The target was a bacterial ferredoxin.

Target sequence: MKQHTVIKVWVDTDVCLAHYLCVHEAPRVFEEREGAVSVHIKPEADTQLLRDESENLFWAAAICPVSAIKLKLDTGEVIDGDSEIIKQFIACQRRT

Starting minibinder sequence: QRRKLSEREKRRYMKMTLLKLQNLALGPNVPVEAVDVDAISDDEVARIMSRLPPGLMERFMSTLNRAWAAQ

In silico complex, binder last:
Amino acid sequence: MKQHTVIKVWVDTDVCLAHYLCVHEAPRVFEEREGAVSVHIKPEADTQLLRDESENLFWAAAICPVSAIKLKLDTGEVIDGDSEIIKQFIACQRRT
Amino acid sequence: QRRKLSEREKRRYMKMTLLKLQNLALGPNVPVEAVDVDAISDDEVARIMSRLPPGLMERFMSTLNRAWAAQ
């Protein structure tokens, strides 16, 4: 199975409802900020950290009920939690 | 300080997440925003949960418990 790595992440703040489920899937990448109405990306989340956290980022994108997490992959493709790549990722996780 | 979610909000978001996981794992591609989430009964929640793979369900419940226990 082909593994994709994440090179960029951002939050669609028009959609995000601040459930913070993504924080609990990828705590090195996402953070809760006082007074905010949406989740934020930690300033230390550079490209190498995103690469290392790619599986957790896929889980974060999958579990967000409104698909507010956007990921740019090493292929240049931009995906979210409704994308076919996320469906394929979830199908592969069922075996474990 | 983190904004607290009411019990109604938590239940609504649990249902939304469950519907999304059903779409991802089981194949009917019904957008979550097209569903009247508040109309979903506890019986339907239980039926959806029983259809999802146990490993996915365990991850889902673990994440919700962590997220909402921190409130």
């Amino acid at each position: 199975m082909k593994q994709h790595t994440v090179i960029k992440v951002w939050v669609d703040t028009d959609v995000c409802l601040a459930h913070y489920l993504c924080v609990h899937e990828a705590p090195r990448v996402f953070e809760e900020r006082e007074g905010a109405v949406s989740v934020h990306i930690k300033p230390e989340a550079d490209t190498q950290l995103l690469r290392d956290e790619s599986e957790n980022l896929f889980w974060a994108a999958a579990i967000c009920p409104v698909s507010a997490i956007k990921l740019k992959l090493d292929t240049g493709e931009v995906i979210d939690g409704d994308s076919e790549i996320i469906k394929q990722f979830i199908a592969c996780q069922r075996r474990t | 300080q983190r904004r607290k979610l009411s019990e109604r909000e938590k239940r609504r978001y649990m249902k939304m997440t469950l519907l999304k996981l059903q779409n991802l794992a089981l194949g009917p591609n019904v957008p979550v925003e097209a569903v009247d989430v508040d109309a979903i009964s506890d019986d339907e929640v239980a039926r959806i949960m029983s259809r999802l793979p146990p490993g996915l369900m365990e991850r889902f419940m673990s994440t919700l418990n962590r997220a909402w226990a921190a409130q």

All structures and binding outcomes here were computed, and none was measured.

The first mutant, G55A, added a methyl group at a position in the binder's helix 3 that had no steady target contact. It was predicted to bind no differently from the template, meaning the best design so far. A55 only grazed target Q93 and T96, probably too lightly to matter, and was not kept.

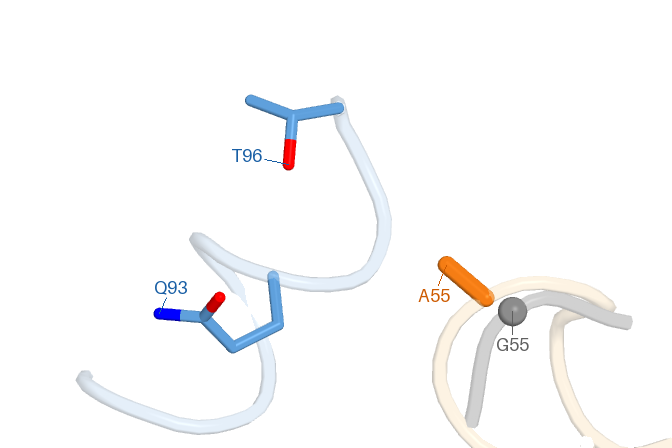
G55A is shown beside target Q93 and T96, with the old side chain gray, the new one orange and target residues blue. These views use one predicted model apiece and draw its polar contacts as dashes; some don't hold up in repeat predictions, and the text doesn't count them.

L24Y/T63V changed a helix 1 leucine lying against target A62, I86, K87 and I90, and a helix 3 threonine that touched target L21 and I63 and hydrogen-bonded to E25. Predicted binding stayed about the same, and the template stood. Y24 left target A62 but hydrogen-bonded to D82 and the G81 backbone, while V63 kept its packing, added target H24 and lost the E25 bond. The replacements may each have been neutral, or may have offset one another.

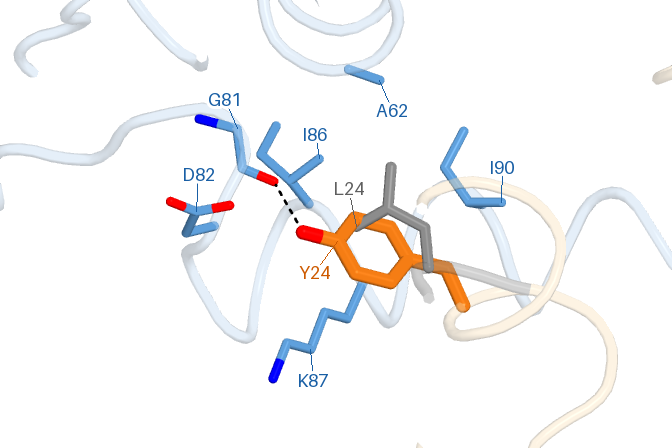
L24Y is shown with target A62, G81, D82, I86, K87 and I90.

Q1M replaced the binder's first residue, which brushed target E34 and G35. It had no appreciable predicted effect and was dropped. M1 skimmed target E32 through G35, suggesting a loose terminus that contributed little.

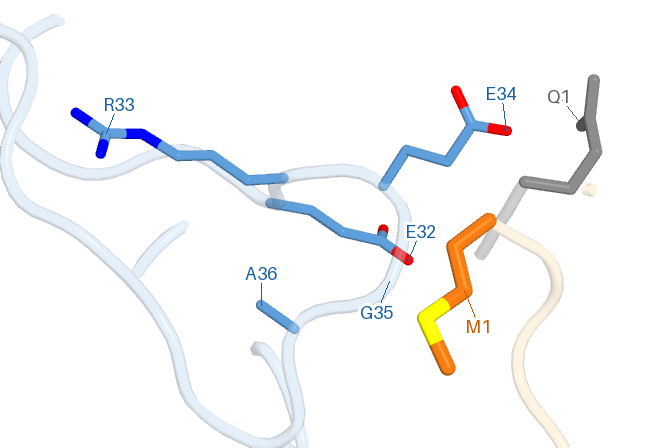
Q1M is shown with target E32 through A36.

K20L/P53G altered a helix 1 lysine and a loop proline. K20 had hydrogen-bonded to target S67 and the backbones of A62, A61 and C64, and P53 had rested on target R94. Carrying both replacements, the binder was predicted to bind far worse than the template, which stayed. The mutant could not be placed reliably on the target. Leucine's side chain cannot form hydrogen bonds, a plausible cause, although glycine may also have loosened the loop.

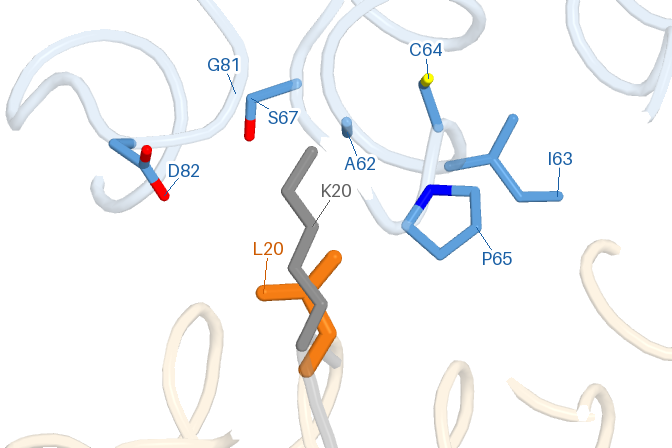
K20L is shown with target A62, C64, P65, S67 and G81.

T63R put a long, positive side chain in place of the threonine beside target L21, E25 and I63. It made the modelled binding worse and was discarded. No dependable bound structure emerged, so contacts could not explain the loss.

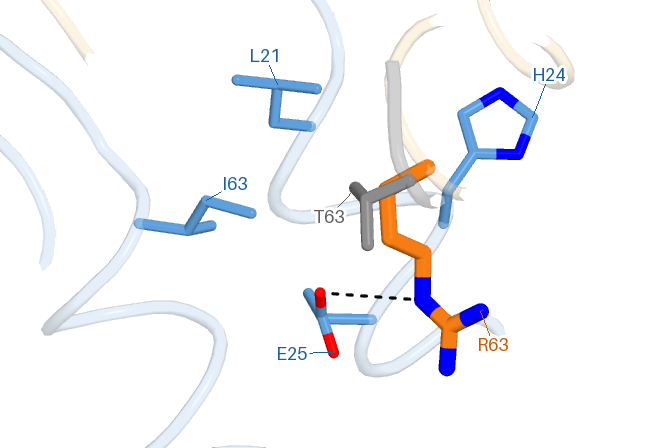
T63R is shown with target L21, H24, E25 and I63.

T17F/A67T enlarged two small binder residues, T17 in helix 1 against target I63 and A67 in helix 3 against target H24. Relative to the template, predicted binding deteriorated, and neither was kept. The binder's placement was again uncertain. Crowding was possible at either site, but the two could not be separated.

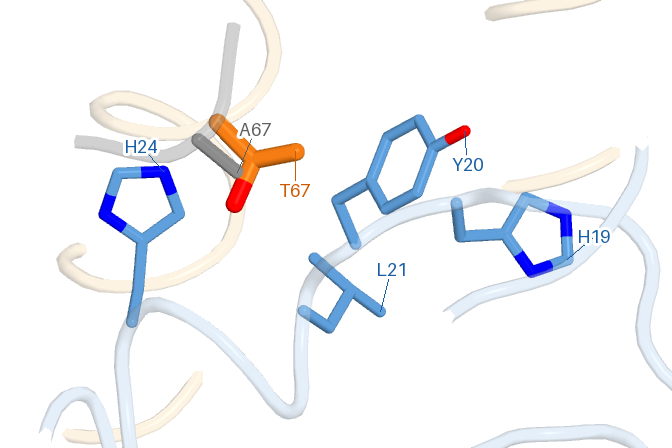
A67T is shown with target H19, Y20, L21 and H24.

Y13I exchanged a helix 1 aromatic ring, which lay against target L17 and H19, for a smaller aliphatic group. The prediction was favorable, and this mutant became the template. I13 retained only the H19 contact, while binder M16 gained target H19, binder T17 gained target L21, and binder K20 stopped packing against A62. Removing the ring may have let the helix settle differently against the target.

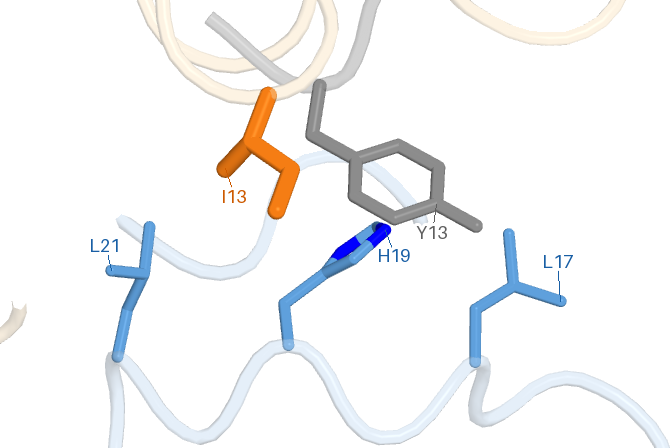
Y13I is shown with target L17, H19 and L21.

T63Y replaced the threonine that still hydrogen-bonded to target E25. With it, the binder was expected to bind far worse than the new template, which was retained. Y63 reached target L21 and H24 but left E25, and binder L64 and A67 lost their contacts with L21 and H24, respectively. The ring probably propped this part of helix 3 away from the surface.

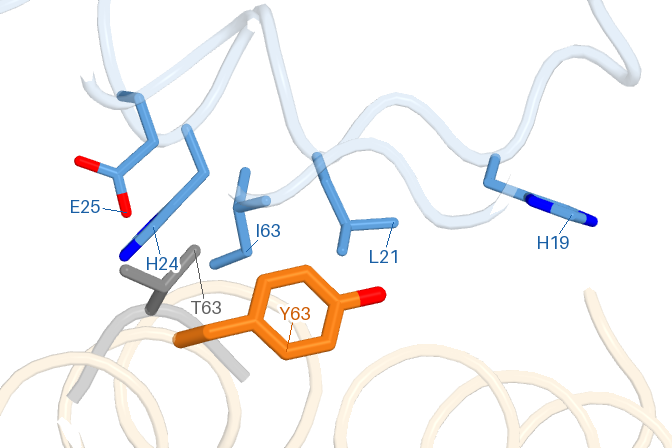
T63Y is shown with target H19, L21, H24, E25 and I63.

T63R was then tried alongside I13, again removing the hydroxyl bonded to target E25. It weakened predicted binding and was set aside. R63 formed a salt bridge with E25 and touched target W59 and I63, but binder R59 lost its own E25 bridge and binder R66 lost its bond to the target H24 backbone. The new charge pair seemed to come at its neighbors' expense.

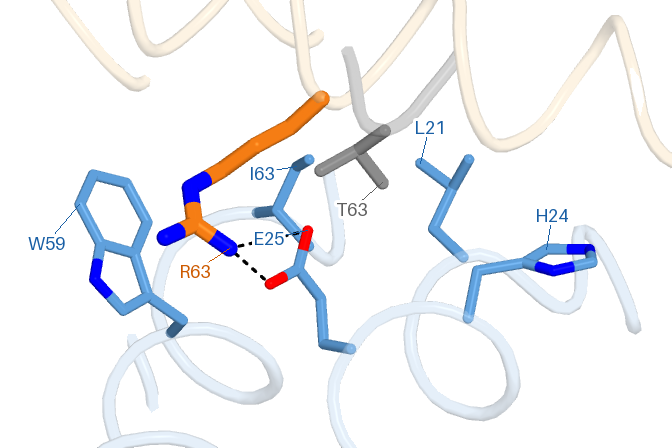
T63R is shown with target L21, H24, E25, W59 and I63.

N23R lengthened a helix 1 residue that only just reached target K87. Computed binding remained essentially unchanged, as did the template. R23 made a salt bridge with target D82, but such pairs often gain little at an interface edge, where water competes for both charges.

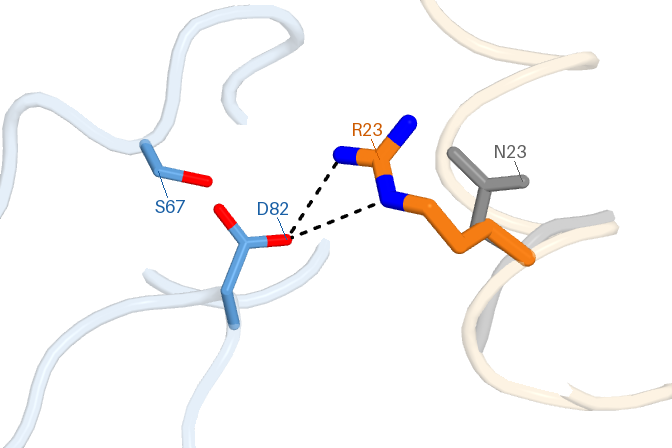
N23R is shown with target S67 and D82.

R3F swapped a charged residue for an aromatic one in the binder's opening loop, at a position without a lasting target contact. The predicted effect was neutral, and it was not adopted. F3 found no steady partner either, which likely explained the indifference.

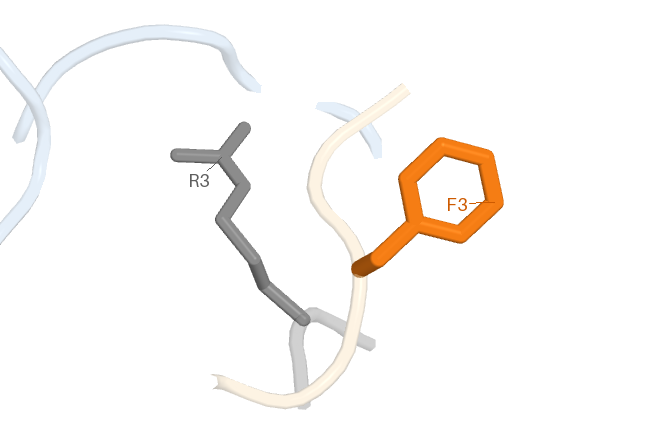
R3F is shown with the old binder laid onto the new pose and no target residue near enough to draw.

K20Q/L56V changed the lysine bonded to target A61, A62, C64 and S67, and a helix 3 leucine lying on target W59 and I90. Carrying the pair, the binder was predicted to bind better, and both entered the template. Q20 hydrogen-bonded to the target A62 and G81 backbones and stayed against P65. V56 touched target Q93, and binder R59 gained a bond to target N56. Unlike leucine, glutamine preserved hydrogen bonding at position 20, which may have mattered, but neither replacement could be credited alone.

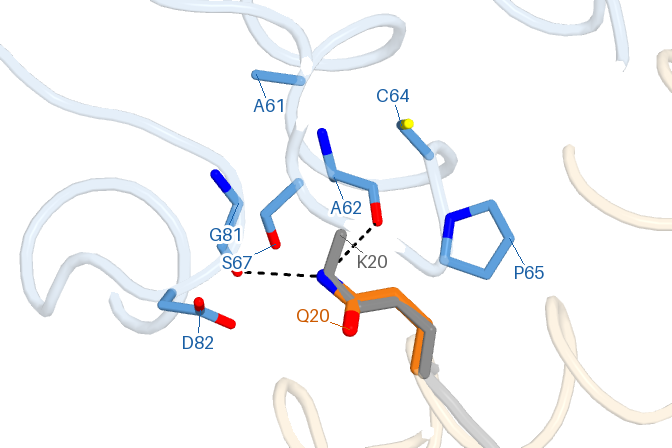
K20Q is shown with target A61, A62, C64, P65, S67 and G81.

I13Y/Q20K restored two starting residues, where I13 touched target H19 and Q20 engaged target A62, P65 and G81. This made predicted binding far worse, so I13 and Q20 stayed. Y13 touched H19 and K20 recovered its old bonds, but binder M16 lost H19. V56 alone apparently could not sustain the gains, and lysine's richer bond network did not guarantee a better prediction.

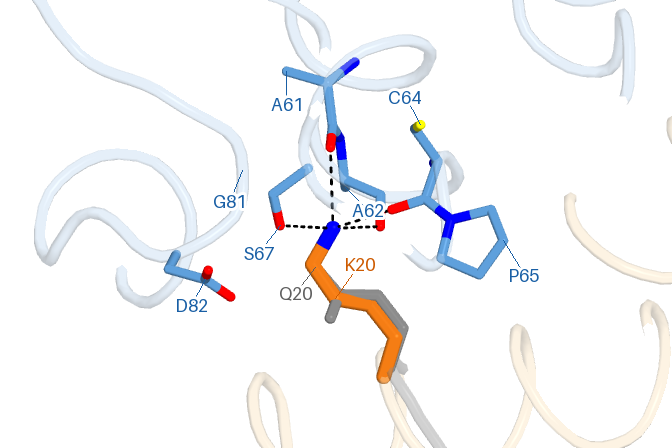
Q20K is shown with target A61, A62, C64, P65, S67 and G81.

N23D/P54V changed the asparagine grazing target K87 and a helix 3 proline with no consistent partner. Modelled binding held level with the template, and neither was carried forward. D23 still grazed K87, V54 met target R95, and binder Q20 added bonds to target S67 and the C64 backbone. The contacts did not reveal why these additions brought no benefit.

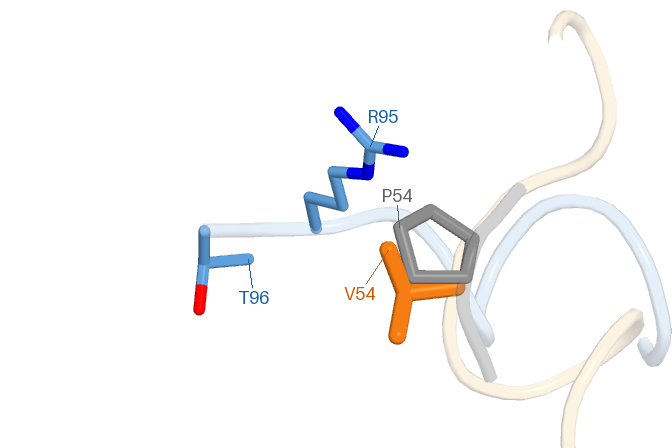
P54V is shown with target R95 and T96.

T17S removed a methyl group from the threonine packed against target L21 and I63. It was computed to be favorable and joined the template. S17 hydrogen-bonded to the I63 backbone, binder I13 reached target L21, and binder L21 reached target A62. Binder Q20 traded its A62 bond for one to S67, while binder P53 and L64 lost contacts. A smaller side chain may have seated helix 1 more snugly, consistent with the earlier loss for T17F/A67T.

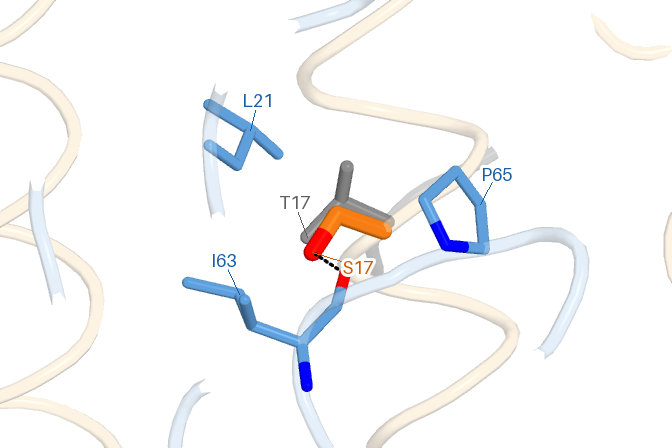
T17S is shown with target L21, I63 and P65.

T63L put a larger hydrophobic residue where threonine touched target H24, E25 and I63 and bonded to E25. This mutant was predicted to bind far worse than the template and was rejected. L63 kept the packing and added target L21, but the E25 bond vanished, as did binder Q20's bond to target S67. Valine had also lacked the hydroxyl yet was tolerated alongside L24Y, so size and shape seemed the likelier problem.

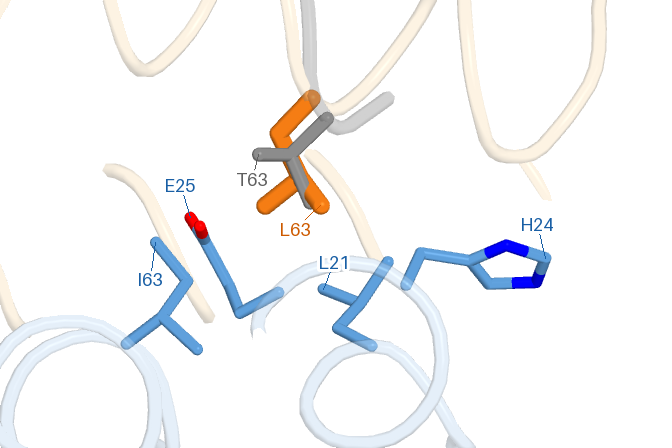
T63L is shown with target L21, H24, E25 and I63.

F60Y added a hydroxyl to a helix 3 ring resting on target I63. It made the expected binding far worse, and F60 was retained. Y60 scarcely reached I63, binder S17 lost its bond there, and a backbone bond between binder G55 and target R94 disappeared. The polar group probably fitted poorly in a tight hydrophobic spot and disturbed both helices.

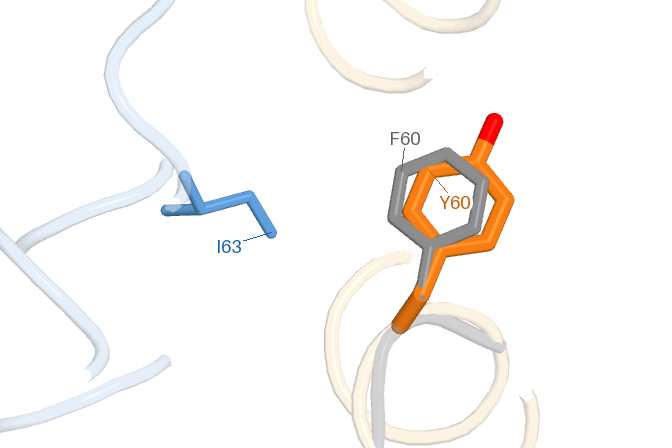
F60Y is shown with target I63.

R2M/V56E replaced a loop arginine salt-bridged to target E32 and the valine now nestled against target W59, I90 and Q93. The prediction was strongly unfavorable, leaving the template unchanged, and gave no trustworthy bound arrangement. Losing the salt bridge, placing a charge on a hydrophobic patch, or both could have been responsible.

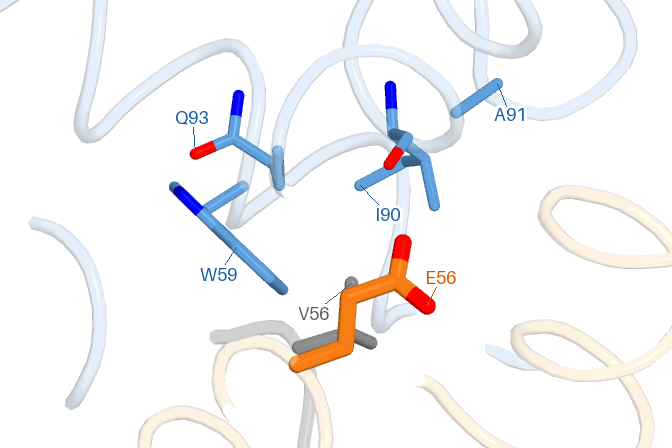
V56E is shown with target W59, I90, A91 and Q93.

The best design overall carried Y13I/T17S/K20Q/L56V. It was predicted to bind far better than the starting minibinder, with a confidently modelled interface.

Final sequence: QRRKLSEREKRRIMKMSLLQLQNLALGPNVPVEAVDVDAISDDEVARIMSRLPPGVMERFMSTLNRAWAAQ

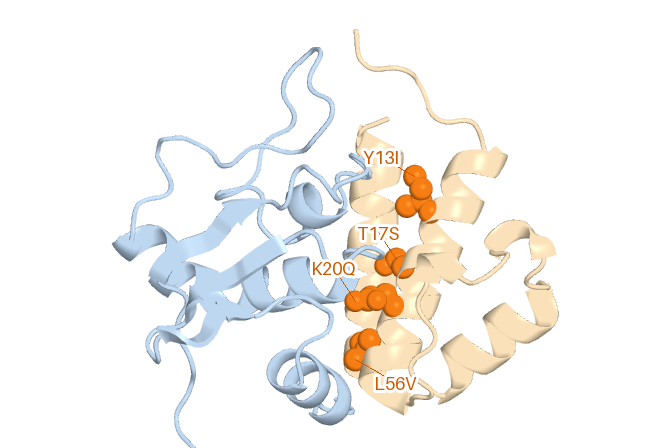
The final complex is shown with the target pale blue, the binder pale orange and the side chains of Y13I/T17S/K20Q/L56V as orange spheres.

On helix 1, the predictions favored aliphatic packing around compact or neutral hydrogen-bond donors. Binder I13 and M16 covered target H19, and binder L21 and L24 met target A62, with L24 extending to I86 and I90. Between them, a small S17 bonded to the target I63 backbone, and Q20 bonded to target S67 and G81.

On helix 3, they favored a hydrophobic V56 against target W59 and I90, R59 paired with target E25, and phenylalanine at 60 against target I63. Position 63 suited a small, beta-branched residue such as threonine, with binder R66 and A67 holding target H24 nearby. Outside the helices, binder R2 paired with target E32.

The predictions argued most clearly against larger residues at binder position 63 and a hydroxyl on the ring at 60. Bulk at 17 or 67, leucine at 20, glycine at 53, a negative charge at 56 and loss of R2 were suspect too, though tried only in pairs. Replacements at 1, 3, 23, 54 and 55 made little predicted difference, even when they added contacts.